Mutations in a nanobody designed against a HicA family toxin

The target is a bacterial HicA family toxin of a type II toxin-antitoxin system.

Target sequence: MGRRRIWKPRQVIRALRRLGFTQDRKRGKGDHIWFYKQVICLGSEKHTITTMIDPGVDDIPHSTMGYILDALALDDERFYKAYKGKYTEEMYEEYLLTVPKKRLLPPAMRR

Starting nanobody, numbered sequentially rather than by an antibody scheme: QVQLQESGGGLVQAGGSLRLSCAASGNTDSIIETGWYRQAPGKEREFVAAIFIGGETYYADSVKGRFTISRDNAKNTVYLQMNSLKPEDTAVYYCASNLGDYWGQGTQVTVSS

Here is the predicted structure of the unmutated complex.
């Protein structure tokens, strides 16, 4: 097992914005920051990918980061490349054309 | 912060219909998704239906074709129209927003044979 990268909220926000996610502006302390992106996936199907972060943590827990990556259908390395500007929104959109809509659904909705 | 309040539950005969309402208040501009879940006694909570900000709707296989989720943005209210009800639909129904970030208190639906 390899060492897992530690992500900060601001790094995740930058990566999400670079992948073309819309940040839902929240008011008040303690609320999660939600992001969404309307995408086209396998079979020309439309879907809205959603994910969230708690901006108040110093480090994003590894389990939470796993849920974020699963929601995006991405691995840690591609997401880090997105943070660095090396994996672009266009590359992500092209990749998603190969991903079934069911894979992008929250786990509860897949059943 | 968002507050959710369910209403419209009750007792109904098998084959009947009910409409549940989920009224949202507070910071409702932050809602990306609203969903319905249900929990029968002794069972795990299960997904029923969801509607996303772009209008996409999703249904559990067990309710597809019988239940319809919809949204009235002017009233900040999401509805679950439940038709052709079966005894196995008996449960407490909860609405939730943003994939469970906020929850209502639940409304009981009882379907008698």
């Amino acid at each position: 097992m390899g060492r897992r990268r530690i992500w900060k909220p601001r790094q995740v926000i930058r990566a999400l914005r670079r992948l073309g996610f819309t940040q839902d502006r929240k008011r008040g302390k303690g609320d999660h920051i939600w992001f969404y992106k309307q995408v086209i996936c396998l079979g020309s199907e439309k879907h809205t990918i959603t994910t969230m972060i708690d901006p108040g943590v110093d480090d994003i827990p590894h389990s939470t980061m796993g849920y974020i990556l699963d929601a995006l259908a991405l691995d840690d390395e591609r997401f880090y490349k997105a943070y660095k500007g090396k994996y672009t929104e266009e590359m992500y959109e092209e990749y998603l054309l190969t991903v079934p809509k069911k894979r992008l659904l929250p786990p509860a909705m897949r059943r | 912060q968002v507050q959710l309040q369910e209403s419209g539950g009750g007792l109904v005969q098998a084959g009947g219909s009910l409409r549940l309402s989920c009224a949202a208040s507070g910071n409702t501009d932050s809602i990306i998704e609203t969903g319905w879940y249900r929990q029968a006694p002794g069972k795990e909570r299960e997904f029923v239906a969801a509607i996303f900000i772009g209008g996409e709707t999703y249904y559990a296989d067990s309710v597809k074709g019988r239940f319809t989720i919809s949204r009235d943005n002017a009233k900040n209210t999401v509805y679950l129209q439940m038709n052709s009800l079966k005894p196995e639909d008996t449960a407490v129904y909860y609405c939730a927003s943003n994939l469970g970030d906020y929850w209502g208190q639940g409304t009981q639906v009882t379907v008698s044979s």

All structures and outcomes described here come from a structure prediction model, and real binding may differ.

1. Y58W, in CDR2, makes the nanobody far less likely to bind than the starting design, by the model. The original tyrosine forms a hydrogen bond with target H47 and rests against target K101 and L105. With tryptophan there, the model finds no reliable placement for the binder. The larger indole may be too bulky for the space among these residues. The starting sequence remains the working design.

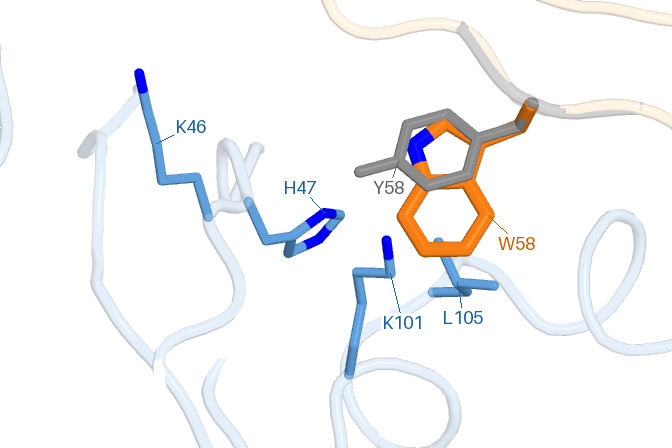
Y58W laid onto the earlier design's pose, with the old side chain in gray, the new one in orange, and target K46, H47, K101 and L105 in blue. Dashes in these pictures mark polar contacts in a single prediction; the description keeps to bonds found in a majority of the models.

2. The CDR1 mutant N27D ranks about the same as the working design. Asparagine only grazes target K26, R27 and D31, and aspartate keeps just the faint contact with K26. Elsewhere, binder I32 loses its packing against target T50. A negative charge near lysine and arginine could in principle form a salt bridge, but none appears, perhaps because the position is too peripheral. The mutation is not kept.

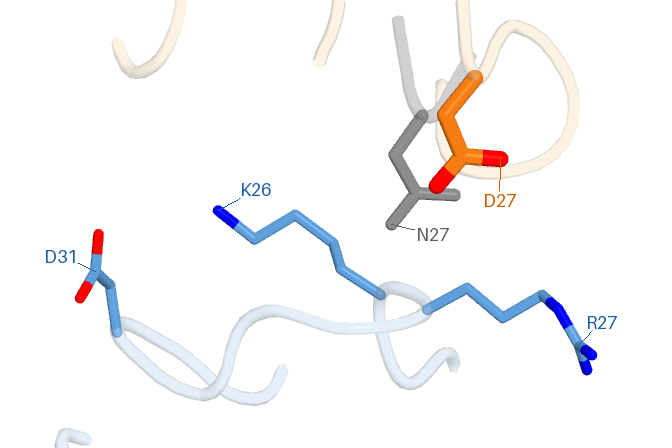
N27D, shown with target K26, R27 and D31.

3. With E56N, in CDR2, the modelled interface deteriorates sharply. Glutamate lies against target H47 and hydrogen-bonds to both the backbone and the side chain of target T48, whereas the mutant has no dependable pose. Asparagine is shorter and uncharged, so it probably cannot reproduce the reach and hydrogen bonding of the carboxylate. The binder retains E56.

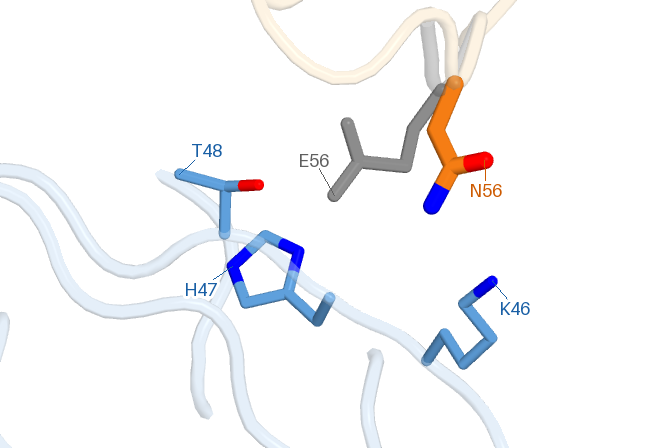
E56N superimposed on the earlier design's pose, beside target K46, H47 and T48.

4. G54D, in the same loop, ranks far worse and is discarded. Glycine sits at the edge of contact with target Q38 and T48, and once it becomes aspartate the model cannot settle on an arrangement of the two proteins. There may be no room for a side chain, or the loop may need a backbone conformation that glycine adopts more easily than other residues.

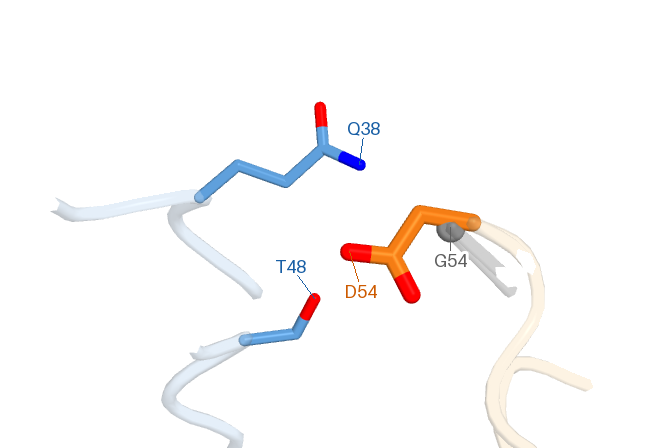
G54D laid onto the earlier design's pose, near target Q38 and T48.

5. By the model, the CDR2 mutant I53R is much less likely to bind. Isoleucine presents a compact hydrocarbon surface to target Y36. Arginine replaces it with a long, flexible, charged chain, and the position of the binder becomes uncertain. A reasonable inference is that arginine matches this aromatic patch poorly in both shape and polarity. The working design keeps I53.

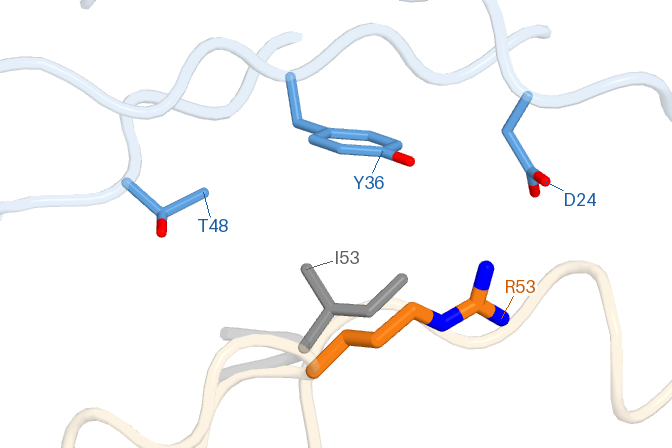
I53R placed on the earlier design's pose, with target D24, Y36 and T48.

6. F52L, also in CDR2, causes a large deterioration of the modelled interface. The phenylalanine ring spans target T48, T50 and M109, while the leucine mutant yields no trustworthy complex. Since leucine is also nonpolar, hydrophobicity alone seems insufficient, and the breadth and flatness of the ring may be what this surface needs. Phenylalanine stays.

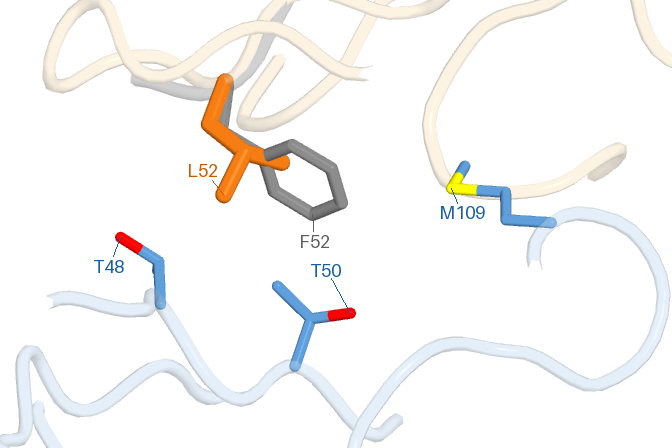
F52L overlaid on the earlier design's pose, among target T48, T50 and M109.

7. The mutant G54V ranks far below the working design and is dropped. Where glycine lightly brushes target Q38 and T48, valine leaves the model unsure how the binder sits. A charged and a nonpolar replacement have now fared alike, which points to crowding or loop geometry more than to charge.

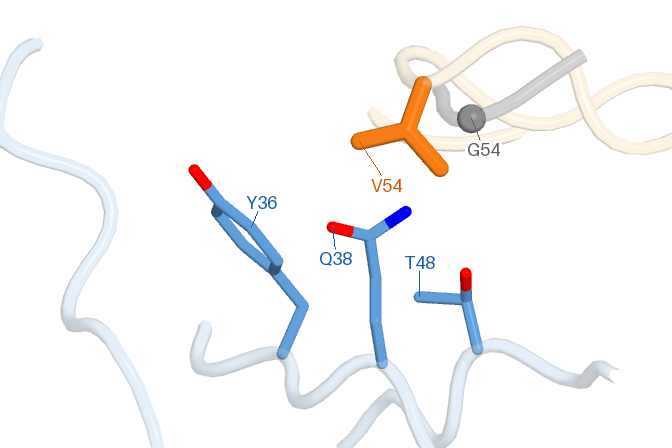
G54V, shown with target Y36, Q38 and T48.

8. With Y102K, in CDR3, the modelled interface improves, and this mutant becomes the working design. Tyrosine forms a hydrogen bond with target D31, but lysine makes no persistent contact with the target. Binder D101 also loses its hydrogen bond to target W34. These losses do not explain the gain. Although lysine can pair with aspartate, the model shows no steady salt bridge to target D31.

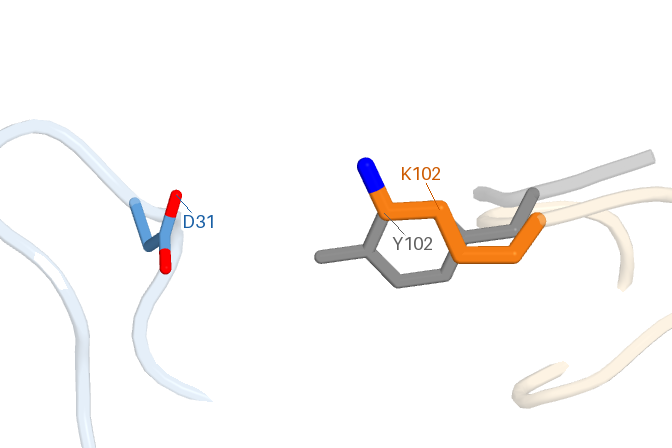
Y102K, shown with target D31.

9. Adding the CDR3 mutation N98T leaves the nanobody far less likely to bind, according to the model. Asparagine lies against target W34, and with threonine no convincing pose emerges. A flat amide can sit closely against an indole ring, whereas threonine branches next to the backbone and may disturb that fit or the shape of the loop. The binder keeps N98.

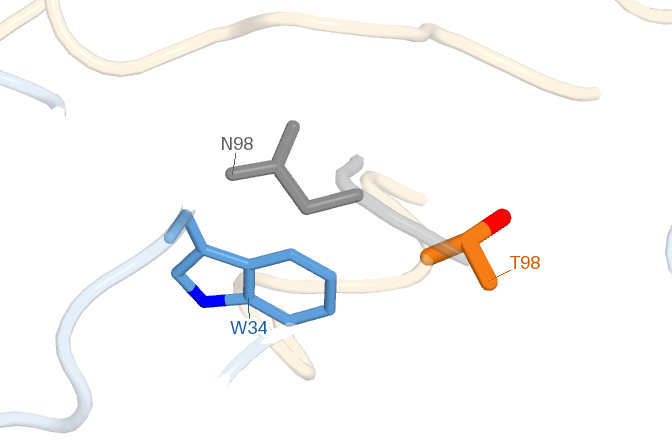
N98T laid onto the earlier design's pose, next to target W34.

10. S30I, in CDR1, ranks better and is carried forward. Serine only skims target D24 and K26. Isoleucine packs against target D24 and Y36, and its backbone forms a hydrogen bond with D24. The larger nonpolar side chain plausibly seats the loop more closely on the target. Nearby, binder L99 gains contact with target T50 as binder F52 loses it. Binder D29 also comes close to the like charge of target D24, a possible cost that does not cancel the gain. The working design is now S30I+Y102K.

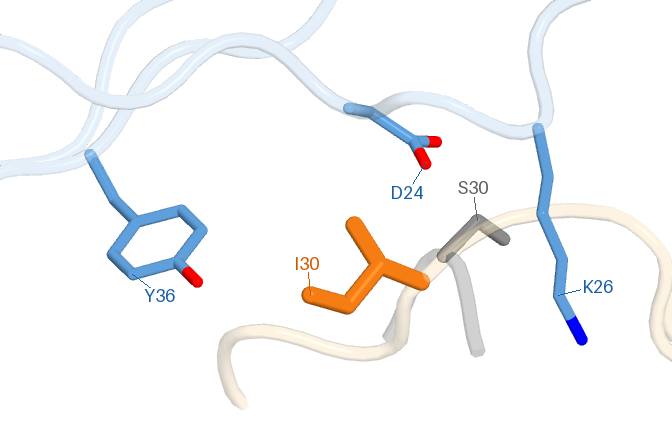
S30I, shown with target D24, K26 and Y36.

11. The modelled interface deteriorates with I53L, which is not adopted. Leucine rests against target Y36 just as isoleucine does, so the contacts offer no explanation. The two side chains are isomers that differ in where they branch, and the result suggests that exact shape matters at this position.

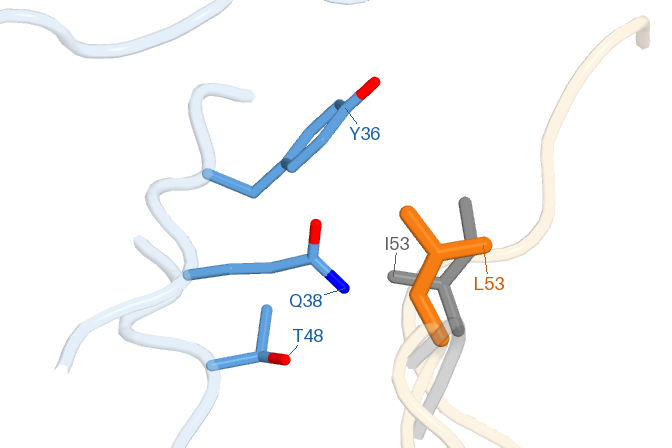
I53L, shown with target Y36, Q38 and T48.

12. Y58V makes the nanobody more likely to bind, by the model. In the working design, tyrosine hydrogen-bonds to target H47 and lies against H47, K101 and L105. Valine keeps only the L105 contact, but binder E56 gains a hydrogen bond to target H47 and a salt bridge with target K101. The backbone of binder I53 also gains a hydrogen bond to target Q38, while binder I30 loses its packing against target Y36. The smaller side chain appears to let E56 reach tyrosine's former partners, a reading consistent with the poor result for bulky tryptophan. The working design becomes S30I+Y58V+Y102K.

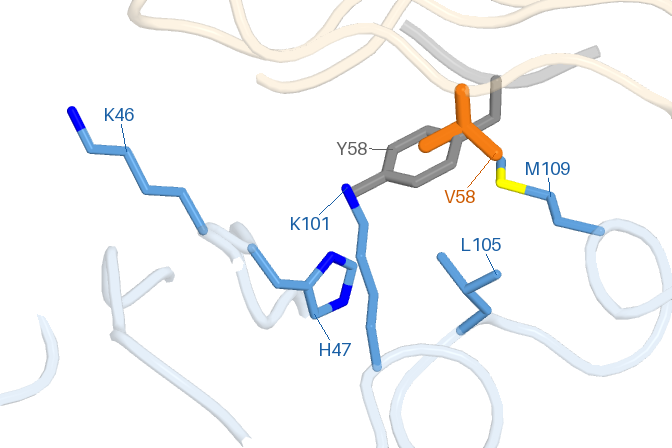
Y58V, shown with target K46, H47, K101, L105 and M109.

13. I53L, made this time in the new working design, ranks worse. Leucine preserves the packing against target Y36, but the backbone hydrogen bond to target Q38 disappears. That loss may contribute, yet leucine also ranks worse in mutant 11, where there is no such bond to lose. A preference for the shape of isoleucine would fit both cases and the arginine result. Isoleucine is retained.

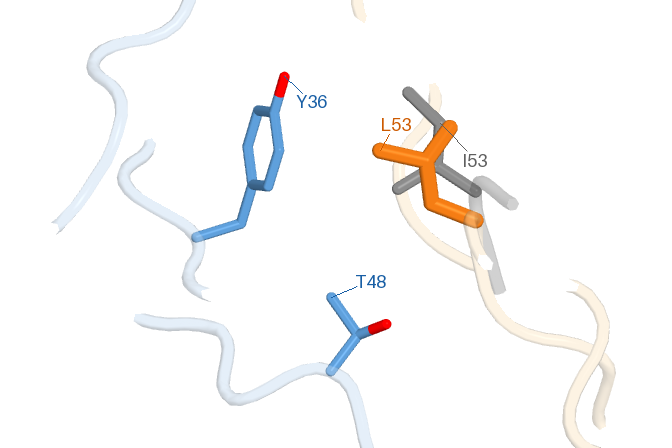
I53L, shown with target Y36 and T48.

14. I32V, in CDR1, leaves the ranking essentially unchanged. Isoleucine touches target W34, Y36 and T50, and the shorter valine keeps W34 and T50 but no longer reaches Y36. Binder F52 regains contact with target T50 as binder L99 gives it up. The patch seems able to accommodate a slightly smaller branched side chain, though without benefit, and the working design keeps I32.

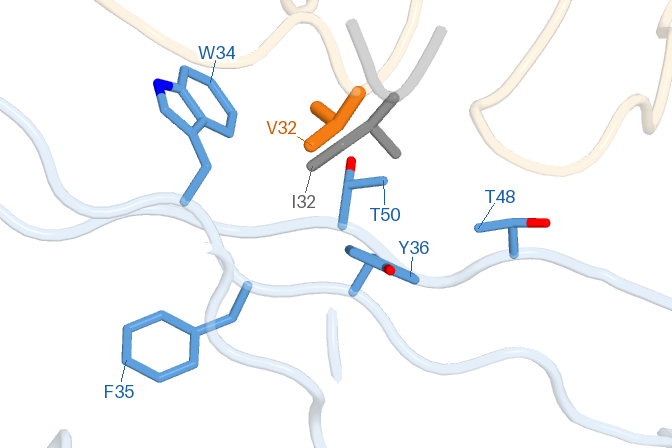
I32V, shown with target W34, F35, Y36, T48 and T50.

15. By the model, N27G is about as likely to bind as the working design. Neither asparagine nor glycine holds a lasting contact with the target here. Binder I30 recovers its packing against target Y36, with no evident advantage. As with N27D, the side chain at this position seems to matter little, and the mutation is set aside.

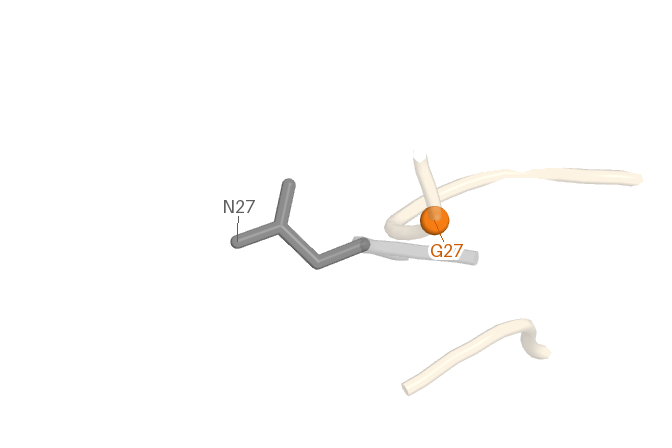
N27G, with no target residue close enough to be drawn.

16. The neighbouring CDR1 mutation T28V ranks roughly level with the working design and is not taken up. Threonine and valine are similar in shape, and neither engages the target consistently. Binder I30 loses its packing against target D24 without an apparent penalty. Exchanging a hydroxyl for a methyl group probably counts for little outside the contact surface.

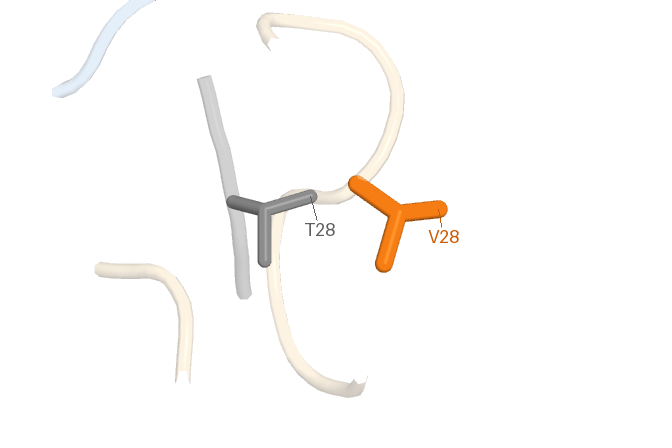
T28V, with no target residue near enough to appear.

The best design overall is S30I+Y58V+Y102K. It ranks far better than the starting nanobody, and its interface is predicted with confidence.

Final sequence: QVQLQESGGGLVQAGGSLRLSCAASGNTDIIIETGWYRQAPGKEREFVAAIFIGGETVYADSVKGRFTISRDNAKNTVYLQMNSLKPEDTAVYYCASNLGDKWGQGTQVTVSS

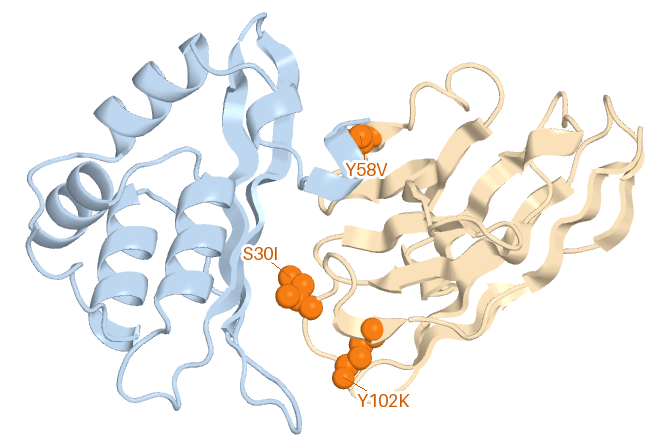
The whole final complex, with the target in pale blue, the binder in pale orange, and the side chains changed by S30I+Y58V+Y102K as orange spheres.

Against this target, the predictions favor a binder that covers two largely nonpolar patches with closely fitted side chains. On the strand surface formed by target W34, Y36 and T50, they favor isoleucine or valine at binder position 32 and isoleucine specifically at 53. Binder N98 and D101 lie against target W34, and binder L99 links target T50 to P106. Around the target's helical M109, binder E33, A50 and F52 gather with the framework residue F47, and the aromatic ring at 52 is strongly preferred to leucine.

Beside these patches, the predictions favor a long acidic side chain at binder position 56, where glutamate engages target H47, T48 and K101. A small nonpolar residue at 58 touches target L105 and seems to leave room for that network. Isoleucine at binder position 30 extends the interface to target D24, and lysine is preferred to tyrosine at 102 for reasons the contacts do not reveal.

The changes to avoid in the binder, by the model, are adding a side chain at G54, enlarging residue 58 to tryptophan, placing arginine or leucine at 53, and the seemingly mild exchanges F52L, E56N and N98T. Binder positions 27 and 28 tolerate the replacements tried but offer no predicted gain.